Side-chain changes in a minibinder against PyrR

Target, a Bacteroidota sequence from the bifunctional pyr operon transcriptional regulator/uracil phosphoribosyltransferase PyrR: MQVLLSAKELNEAISNLAAALYKAHRNDDEVVYVGIQQGGAVLGANIVAALQKLEGSKQIQYGQLDITFYRDDIRNEILTPDTMNLPFSIENKIVVLIDDVLFTGRTIKAALDVLLDYGRPAKVELCVLIDRKEHRQFPIQADHVGKTIETTKTDKVKLVNGEVVLL

Starting binder, 73 residues: QRRPTILELLRQFMRENVDADEPQREFIRFLERHGRPAPSLIQALFYFALFEHEHPDEYREFARRHREAMRRR

Modelled complex:
């Protein structure tokens, strides 16, 4: 087990991502933030909390997305999507997708497909904490990245006890 | 003299570029050549997903032809 981000470094990365999102969207009226369950939803809540401090009184719209039903790498399971839905419209809005680790891009592709069942965003952006650059199966690039790392295909990257670890 | 929509440009791209190595990246360049702002890669991927959602039969035909073109390489 190798620590990729200590708790302090993780908090700094979250703060830096929140600052980047604030700067990028301070002039945008219709922005919503969507965390991809499960790790991206926890991370997204933390980023949005930091972003809310920067915005002040403006209420930030944050929701979560369950992509389990749309993942093509899950076999022999009959899954009913969670009834947890986005508590706001995405129609004609900027949607910022948040995930904890970008690896092959399969999760993000699935998230795009799920979003289109909820509406038609004007624009989609991608924010990730960890970018594992070398293993894309889809042509995907995050707009905001906490840390870029090199890993092998069998490595696992997880958020454990307030740290990011390589297993 | 109506300007084509992004999806109309994507349809044109798909008809003319079945042998594109990386269709999303090549579509970004295609848009630039047609006087449009270059989208990000995630936005280009979203346009392909949107096209598939709105025009599934056309998308399936493009995917079939593209797969054949890549196989011949």
């Amino acid at each position: 087990m190798q620590v990729l981000l200590s708790a302090k470094e993780l908090n700094e990365a979250i703060s830096n991502l929140a600052a980047a999102l604030y700067k990028a969207h301070r002039n945008d009226d219709e922005v919503v933030y969507v965390g991809i369950q499960q790790g991206g939803a926890v991370l997204g809540a933390n980023i949005v909390a930091a972003l809310q401090k920067l915005e002040g009184s403006k209420q930030i719209q944050y929701g979560q997305l369950d992509i389990t039903f749309y993942r093509d790498d899950i076999r022999n399971e009959i899954l009913t999507p969670d009834t947890m839905n986005l508590p706001f419209s995405i129609e004609n809005k900027i949607v910022v997708l948040i995930d904890d680790v970008l690896f092959t891009g399969r999760t993000i592709k699935a998230a795009l497909d799920v979003l289109l069942d909820y509406g038609r965003p004007a624009k989609v952006e991608l924010c990730v904490l960890i970018d594992r650059k070398e293993h894309r199966q889809f042509p995907i690039q995050a707009d905001h990245v906490g840390k870029t790392i090199e890993t092998t295909k069998t490595d696992k990257v997880k958020l454990v006890n307030g740290e990011v670890v390589l297993l | 003299q109506r300007r084509p929509t992004i999806l109309e440009l994507l349809r044109q791209f798909m008809r003319e570029n079945v042998d594109a190595d990386e269709p999303q990246r090549e579509f970004i360049r295609f848009l630039e050549r047609h006087g449009r702002p270059a989208p990000s890669l995630i936005q280009a991927l979203f346009y392909f997903a949107l096209f598939e959602h709105e025009h599934p039969d056309e998308y399936r035909e493009f995917a079939r032809r593209h797969r054949e073109a890549m196989r011949r390489r």

The site on the target combined a helix (I108, L112, D113, L116, D117), a strand (K123 to L126) and loops (R120 to A122, F138 to Q141, and D143), mixing hydrophobic side chains with charged ones. The starting binder met it mainly through helix 3, with residues from L41 to E54, while Q24 reached it from helix 2. All structures and effects on binding described here came from computation, not experiment. Each design was made from the best design so far and compared with it.

The Q24->W variant was predicted to lose on affinity against the starting binder. Binder Q24 had rested on target P139. The tryptophan reached target F138 as well, but binder L41 lost its own contact with P139, so the bulky ring may have gained its place at a neighbor's expense. The change was dropped.

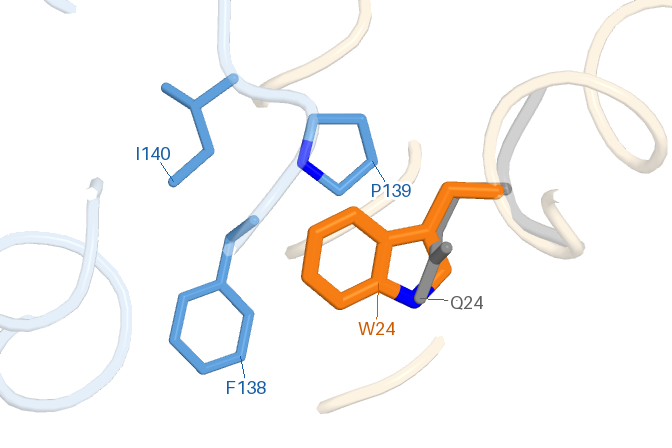
Q24->W beside target F138, P139 and I140, with the old side chain in gray, the new one in orange and target residues in blue. Each close-up shows one of several predicted models, with close polar atoms joined by dashes; the text counts only contacts that most of the models share.

For the binder carrying E54->Y, the modelled association was strongly disfavored. Binder E54 had formed a salt bridge with target R120, and with tyrosine there the binder could not be placed reliably. Loss of the negative charge facing the arginine was a likely cause, though the ring's bulk may also have mattered. E54 stayed.

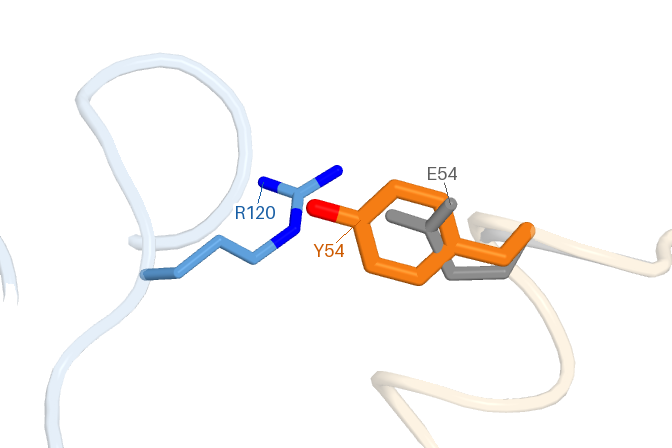
E54->Y laid onto the earlier design's pose, near target R120.

The F46->Y variant gained predicted affinity. Binder F46 had sat against target L112, L116, P121 and V124. Tyrosine kept all of these contacts and added a hydrogen bond to the backbone of target P121. Its hydroxyl probably supplied a polar anchor while the ring went on covering the hydrophobic surface. This became the best design so far.

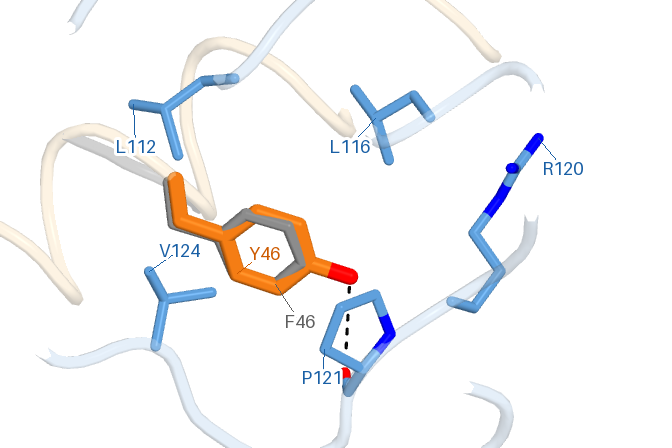
F46->Y among target L112, L116, R120, P121 and V124.

With E54->D, the computed strength of binding held about steady. Aspartate is one carbon shorter than glutamate but still made the salt bridge with target R120. Set beside the tyrosine result, this suggested that charge mattered more than exact reach at binder position 54. The change was not carried forward.

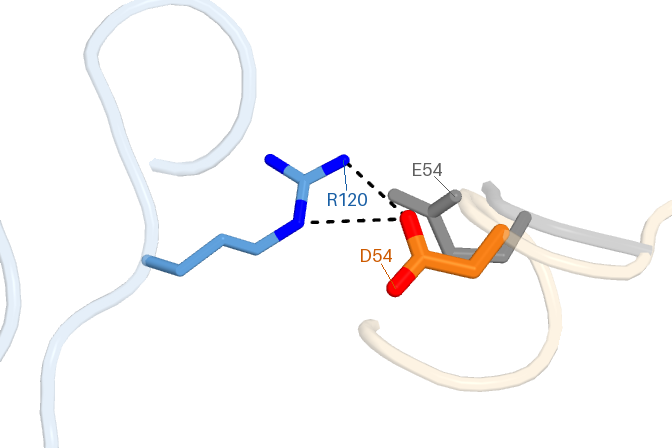
E54->D next to target R120.

The model suggested that F62->Y left affinity about where it was. This position lay in binder helix 4, and neither ring made a lasting contact with the target, so the added hydroxyl had no evident partner across the interface. F62 was retained.

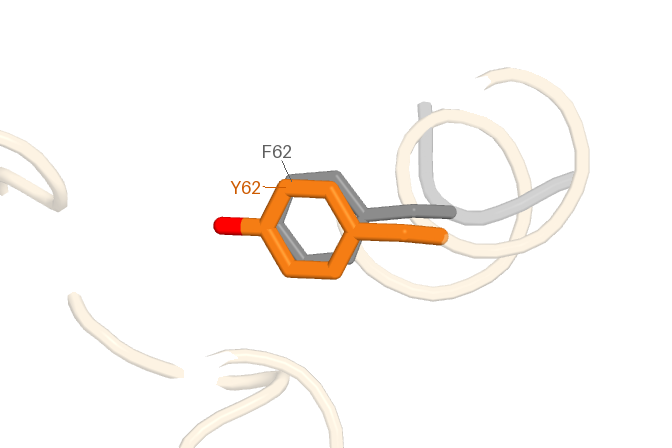
F62->Y, with no target residue close enough to be drawn.

Against the best design so far, the L45->A variant won on predicted affinity. Binder L45, in helix 3, had pressed against target K109, L112 and I140, whereas alanine only grazed L112, P139 and I140. The lighter contact did not itself explain the gain; possibly leucine had crowded the interface and a methyl group let the helix settle more comfortably. A45 was carried forward with Y46.

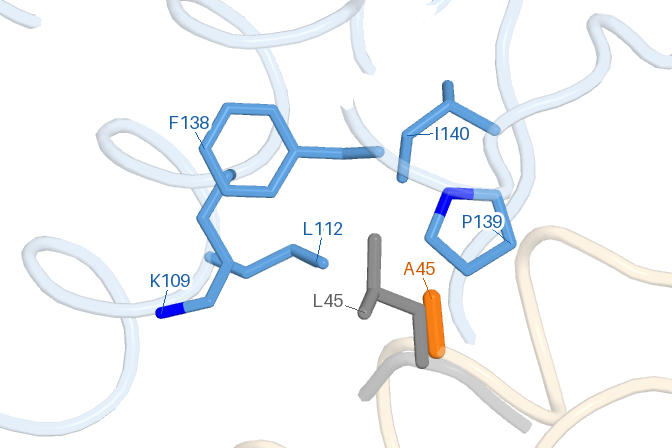
L45->A with target K109, L112, F138, P139 and I140.

For the binder carrying Q24->Y, the predicted association was on par with the best design so far. Tyrosine lay against target P139 just as glutamine had, and its larger side chain found no further partner on the loop. The binder kept Q24.

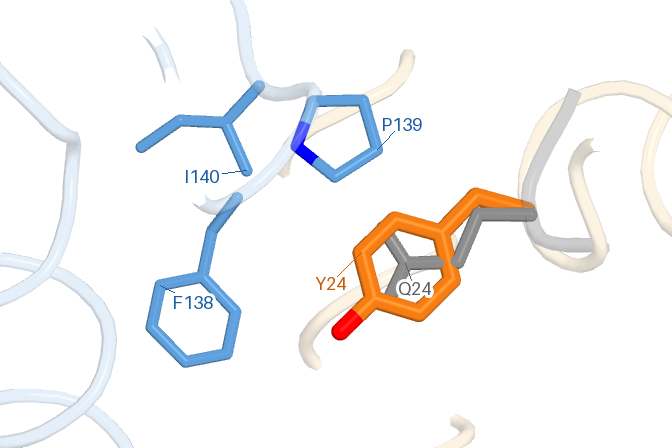
Q24->Y near target F138, P139 and I140.

The I42->N variant was computed to lose a great deal of affinity. Binder I42, in helix 3, had nestled among target L112, V124, E125, L126 and I140, and the asparagine variant had no dependable bound arrangement. Asparagine is not far from isoleucine in size, so the likely trouble was a polar amide in largely hydrophobic surroundings. It was discarded.

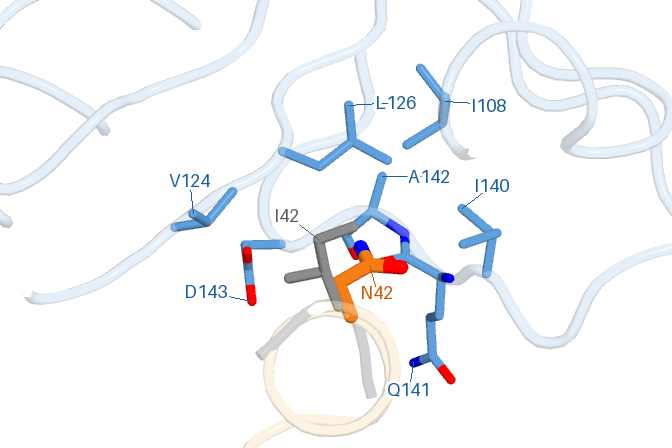
I42->N laid onto the earlier design's pose, with target residues including I108, V124, L126 and I140.

For the Q24->F + E26->D variant, the predicted strength of binding grew. Both changes lay in binder helix 2. Where glutamine had touched only target P139, phenylalanine spread over F138, P139 and I140, while position 26 made no steady contact before or after. Elsewhere, binder A45 gained contact with target F138, and binder I42 lost contact with target L112. A nonpolar ring on this hydrophobic loop was a plausible explanation, but neither change was tested alone. Both were carried forward.

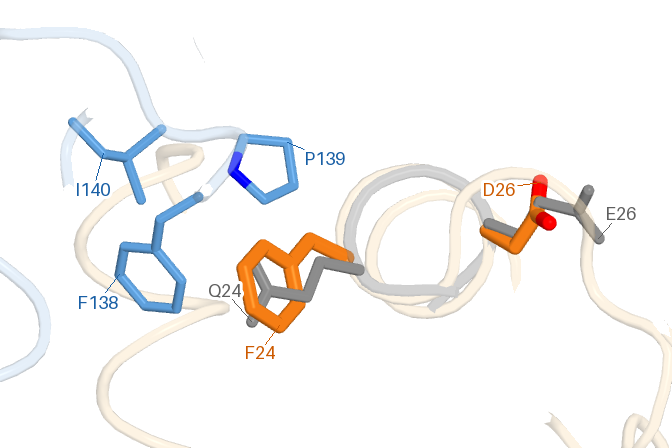
Q24->F + E26->D, with target F138, P139 and I140.

The model suggested that S40->Y + I42->M left affinity far lower than before. Binder S40, in a loop, had just brushed target D143, and binder I42 had lain against target V124, E125, L126 and I140. No convincing complex emerged for the pair. Either the large ring or the longer methionine could have disturbed the fit, and this design alone could not separate them. Neither was kept.

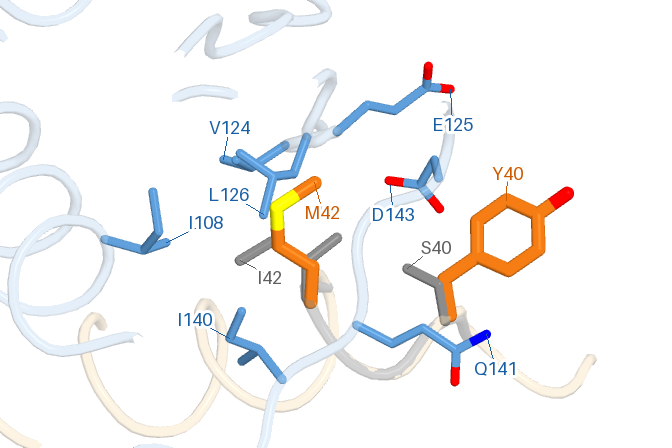
S40->Y + I42->M laid onto the earlier design's pose, with target residues including V124, L126, I140 and D143.

The H53->Y variant tied with the best design so far on predicted affinity. Binder H53, in helix 3, had leaned on target L116 and hydrogen-bonded to target R120. Tyrosine lay against both and made its hydrogen bond to target D117 instead, apparently an even exchange. H53 remained.

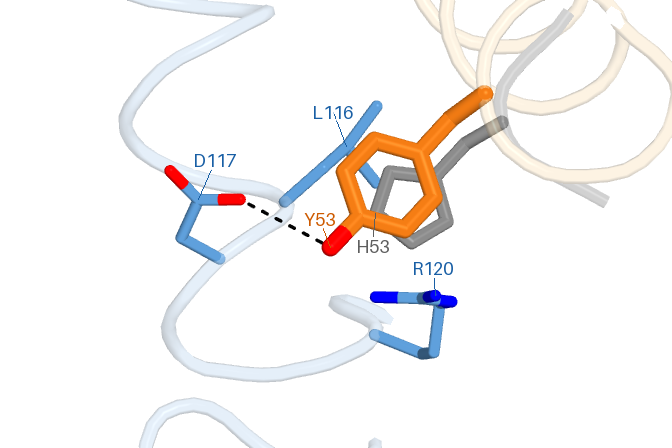
H53->Y beside target L116, D117 and R120.

For the binder carrying Y46->R, association was predicted to be much less favorable. Binder Y46 had covered target L112, L116, P121 and V124 and bonded to the P121 backbone, but with arginine the binding mode became uncertain. Arginine can also donate hydrogen bonds, yet its charge and flexibility probably suited this hydrophobic patch far less than a flat ring did. Y46 stayed.

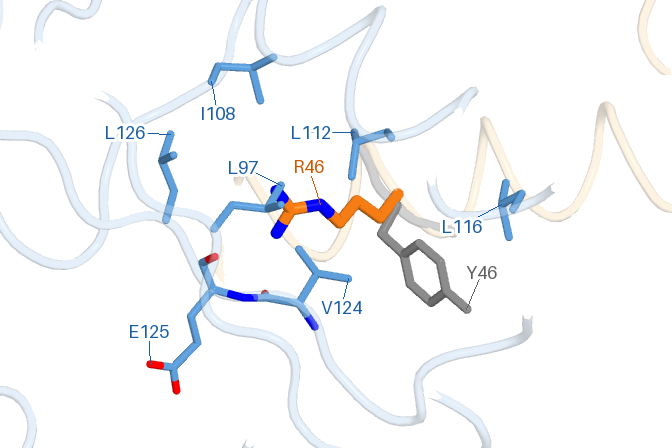
Y46->R laid onto the earlier design's pose, with target residues including L112, L116 and V124.

The I42->K + E54->D variant suffered a large loss of modelled affinity and could not be positioned on the target with confidence. The changes touched both the hydrophobic contact of binder I42 with the target strand and the salt bridge from binder E54 to target R120. Since E54->D alone had been neutral in an earlier design, the likelier cause was lysine, whose charge would be costly to bury. Both were dropped.

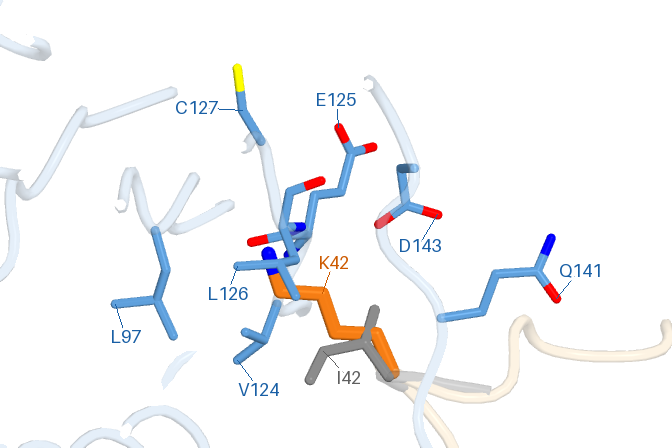
I42->K laid onto the earlier design's pose, with target residues including V124, E125 and L126.

With I42->H, the expected strength of binding shrank sharply. Again no trustworthy complex was available to show new contacts. Histidine's rigid, polar ring was presumably a poor substitute for isoleucine against target V124, L126 and I140, in keeping with the asparagine and lysine designs. The binder kept I42.

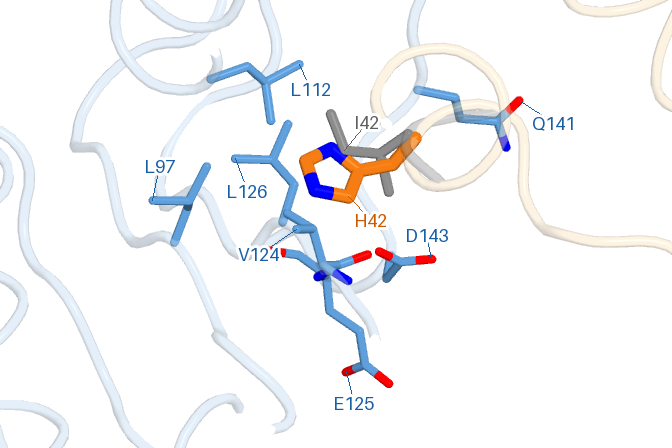
I42->H laid onto the earlier design's pose, with target residues including L112, V124, E125 and L126.

The model suggested that L41->F left affinity lower than before. At this position in binder helix 3, leucine and phenylalanine both contacted target I140 and Q141, and in the variant binder I42 even regained contact with target L112. The contacts therefore did not explain the loss. L41 was retained.

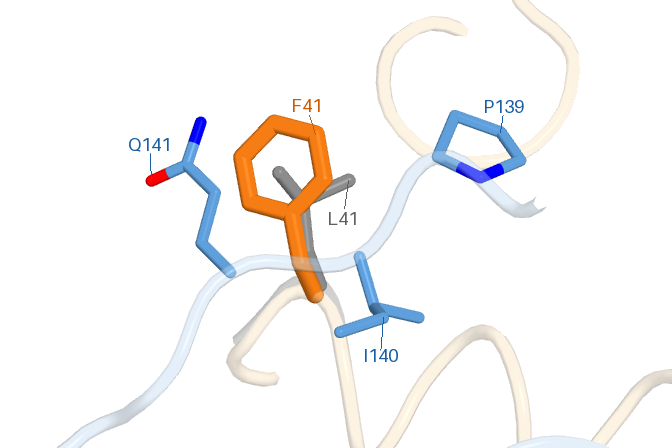
L41->F near target P139, I140 and Q141.

Against the best design so far, the H53->N variant came out level on computed affinity. Asparagine reproduced both the contact with target L116 and the hydrogen bond to target R120. Its amide could apparently stand in for histidine's polar ring, but the change offered no advantage and was not adopted.

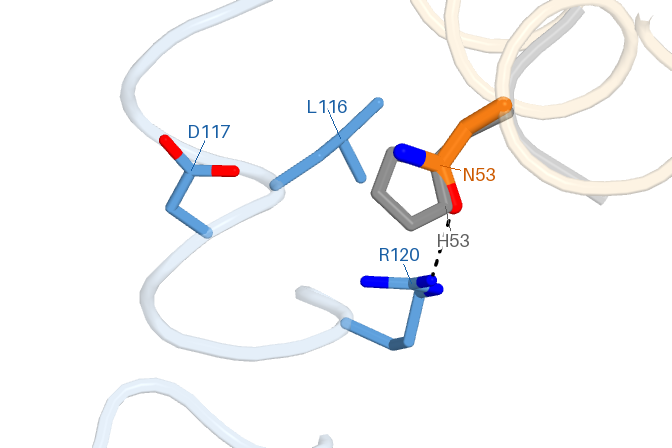
H53->N beside target L116, D117 and R120.

For the binder carrying L50->K, the modelled association was heavily disfavored. Binder L50, in helix 3, had only skimmed target L116 and R120, and lysine made fuller contact with both. That put a positive charge beside the arginine that paired with binder E54, so repulsion probably outweighed the extra contact. L50 stayed.

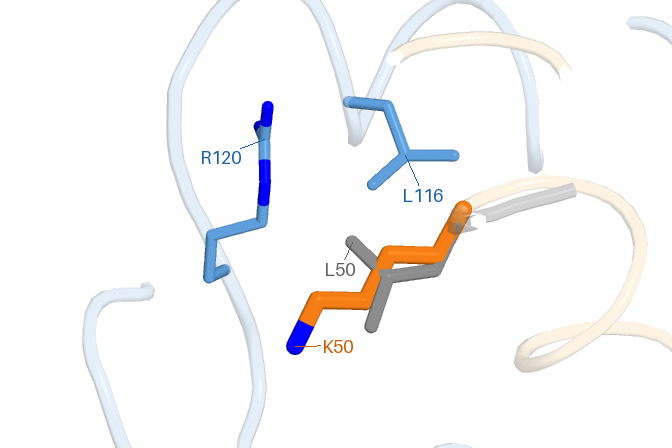
L50->K next to target L116 and R120.

The I42->M + A49->S variant roughly kept its predicted affinity. Methionine held isoleucine's contacts and also reached target I108 and L112. Binder A49, in helix 3, had lightly touched target L112, D113 and L116, whereas serine settled on L112. Binder Q43 gained a hydrogen bond to the backbone of target A122 and binder E52 a salt bridge with target K109, while binder F24 lost contact with target I140. The shifts brought no net benefit, and neither change was kept. Tolerance of methionine here pointed to S40->Y as the problem in the earlier pair, without proving it.

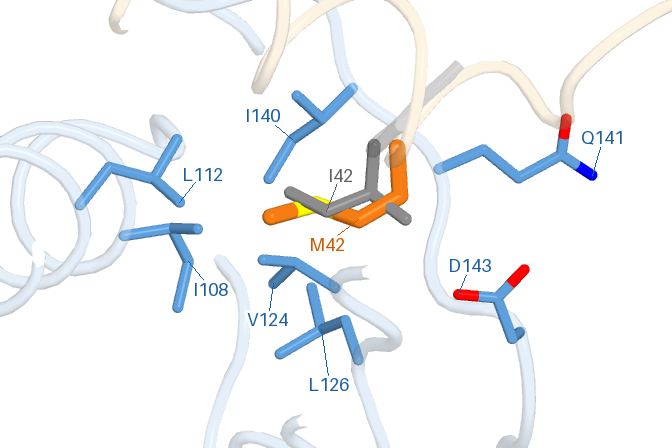
I42->M among target residues including I108, L112, V124, L126 and I140.

The best design overall carried Q24->F + E26->D + L45->A + F46->Y. It was predicted to bind far better than the starting binder, and its interface was modelled with confidence.

Final binder: QRRPTILELLRQFMRENVDADEPFRDFIRFLERHGRPAPSLIQAAYYFALFEHEHPDEYREFARRHREAMRRR

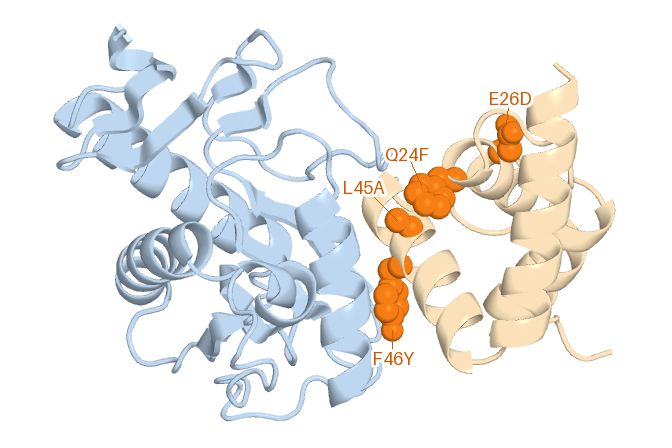
The final complex, with the target in pale blue, the binder in pale orange and the side chains that differ from the start as orange spheres.

Taken together, the predictions favored a binder helix with a hydrophobic face and a few well-placed polar groups. Binder position 42 called for a nonpolar side chain against target V124, L126 and I140: isoleucine, or methionine when paired with S49. Position 46 did best with tyrosine, which covered the patch around target L112 and L116 and bonded to the P121 backbone. Position 54 favored an acid of either length opposite target R120. Binder Q43, never varied, supplied a hydrogen bond to the backbone of target V124.

Around these anchors, the predictions preferred alanine to leucine at binder position 45 and leucine to phenylalanine at 41, while 53 accepted histidine, tyrosine or asparagine. Phenylalanine at 24, tested only together with D26, covered the target loop from F138 to I140, where tyrosine had been neutral and tryptophan unfavorable. The predictions argued against polar or charged residues at binder position 42, arginine at 46, lysine at 50, tyrosine in place of the acid at 54 and, less certainly, a large ring at 40. Matching the local shape and charge appeared to count for more than simply adding contact.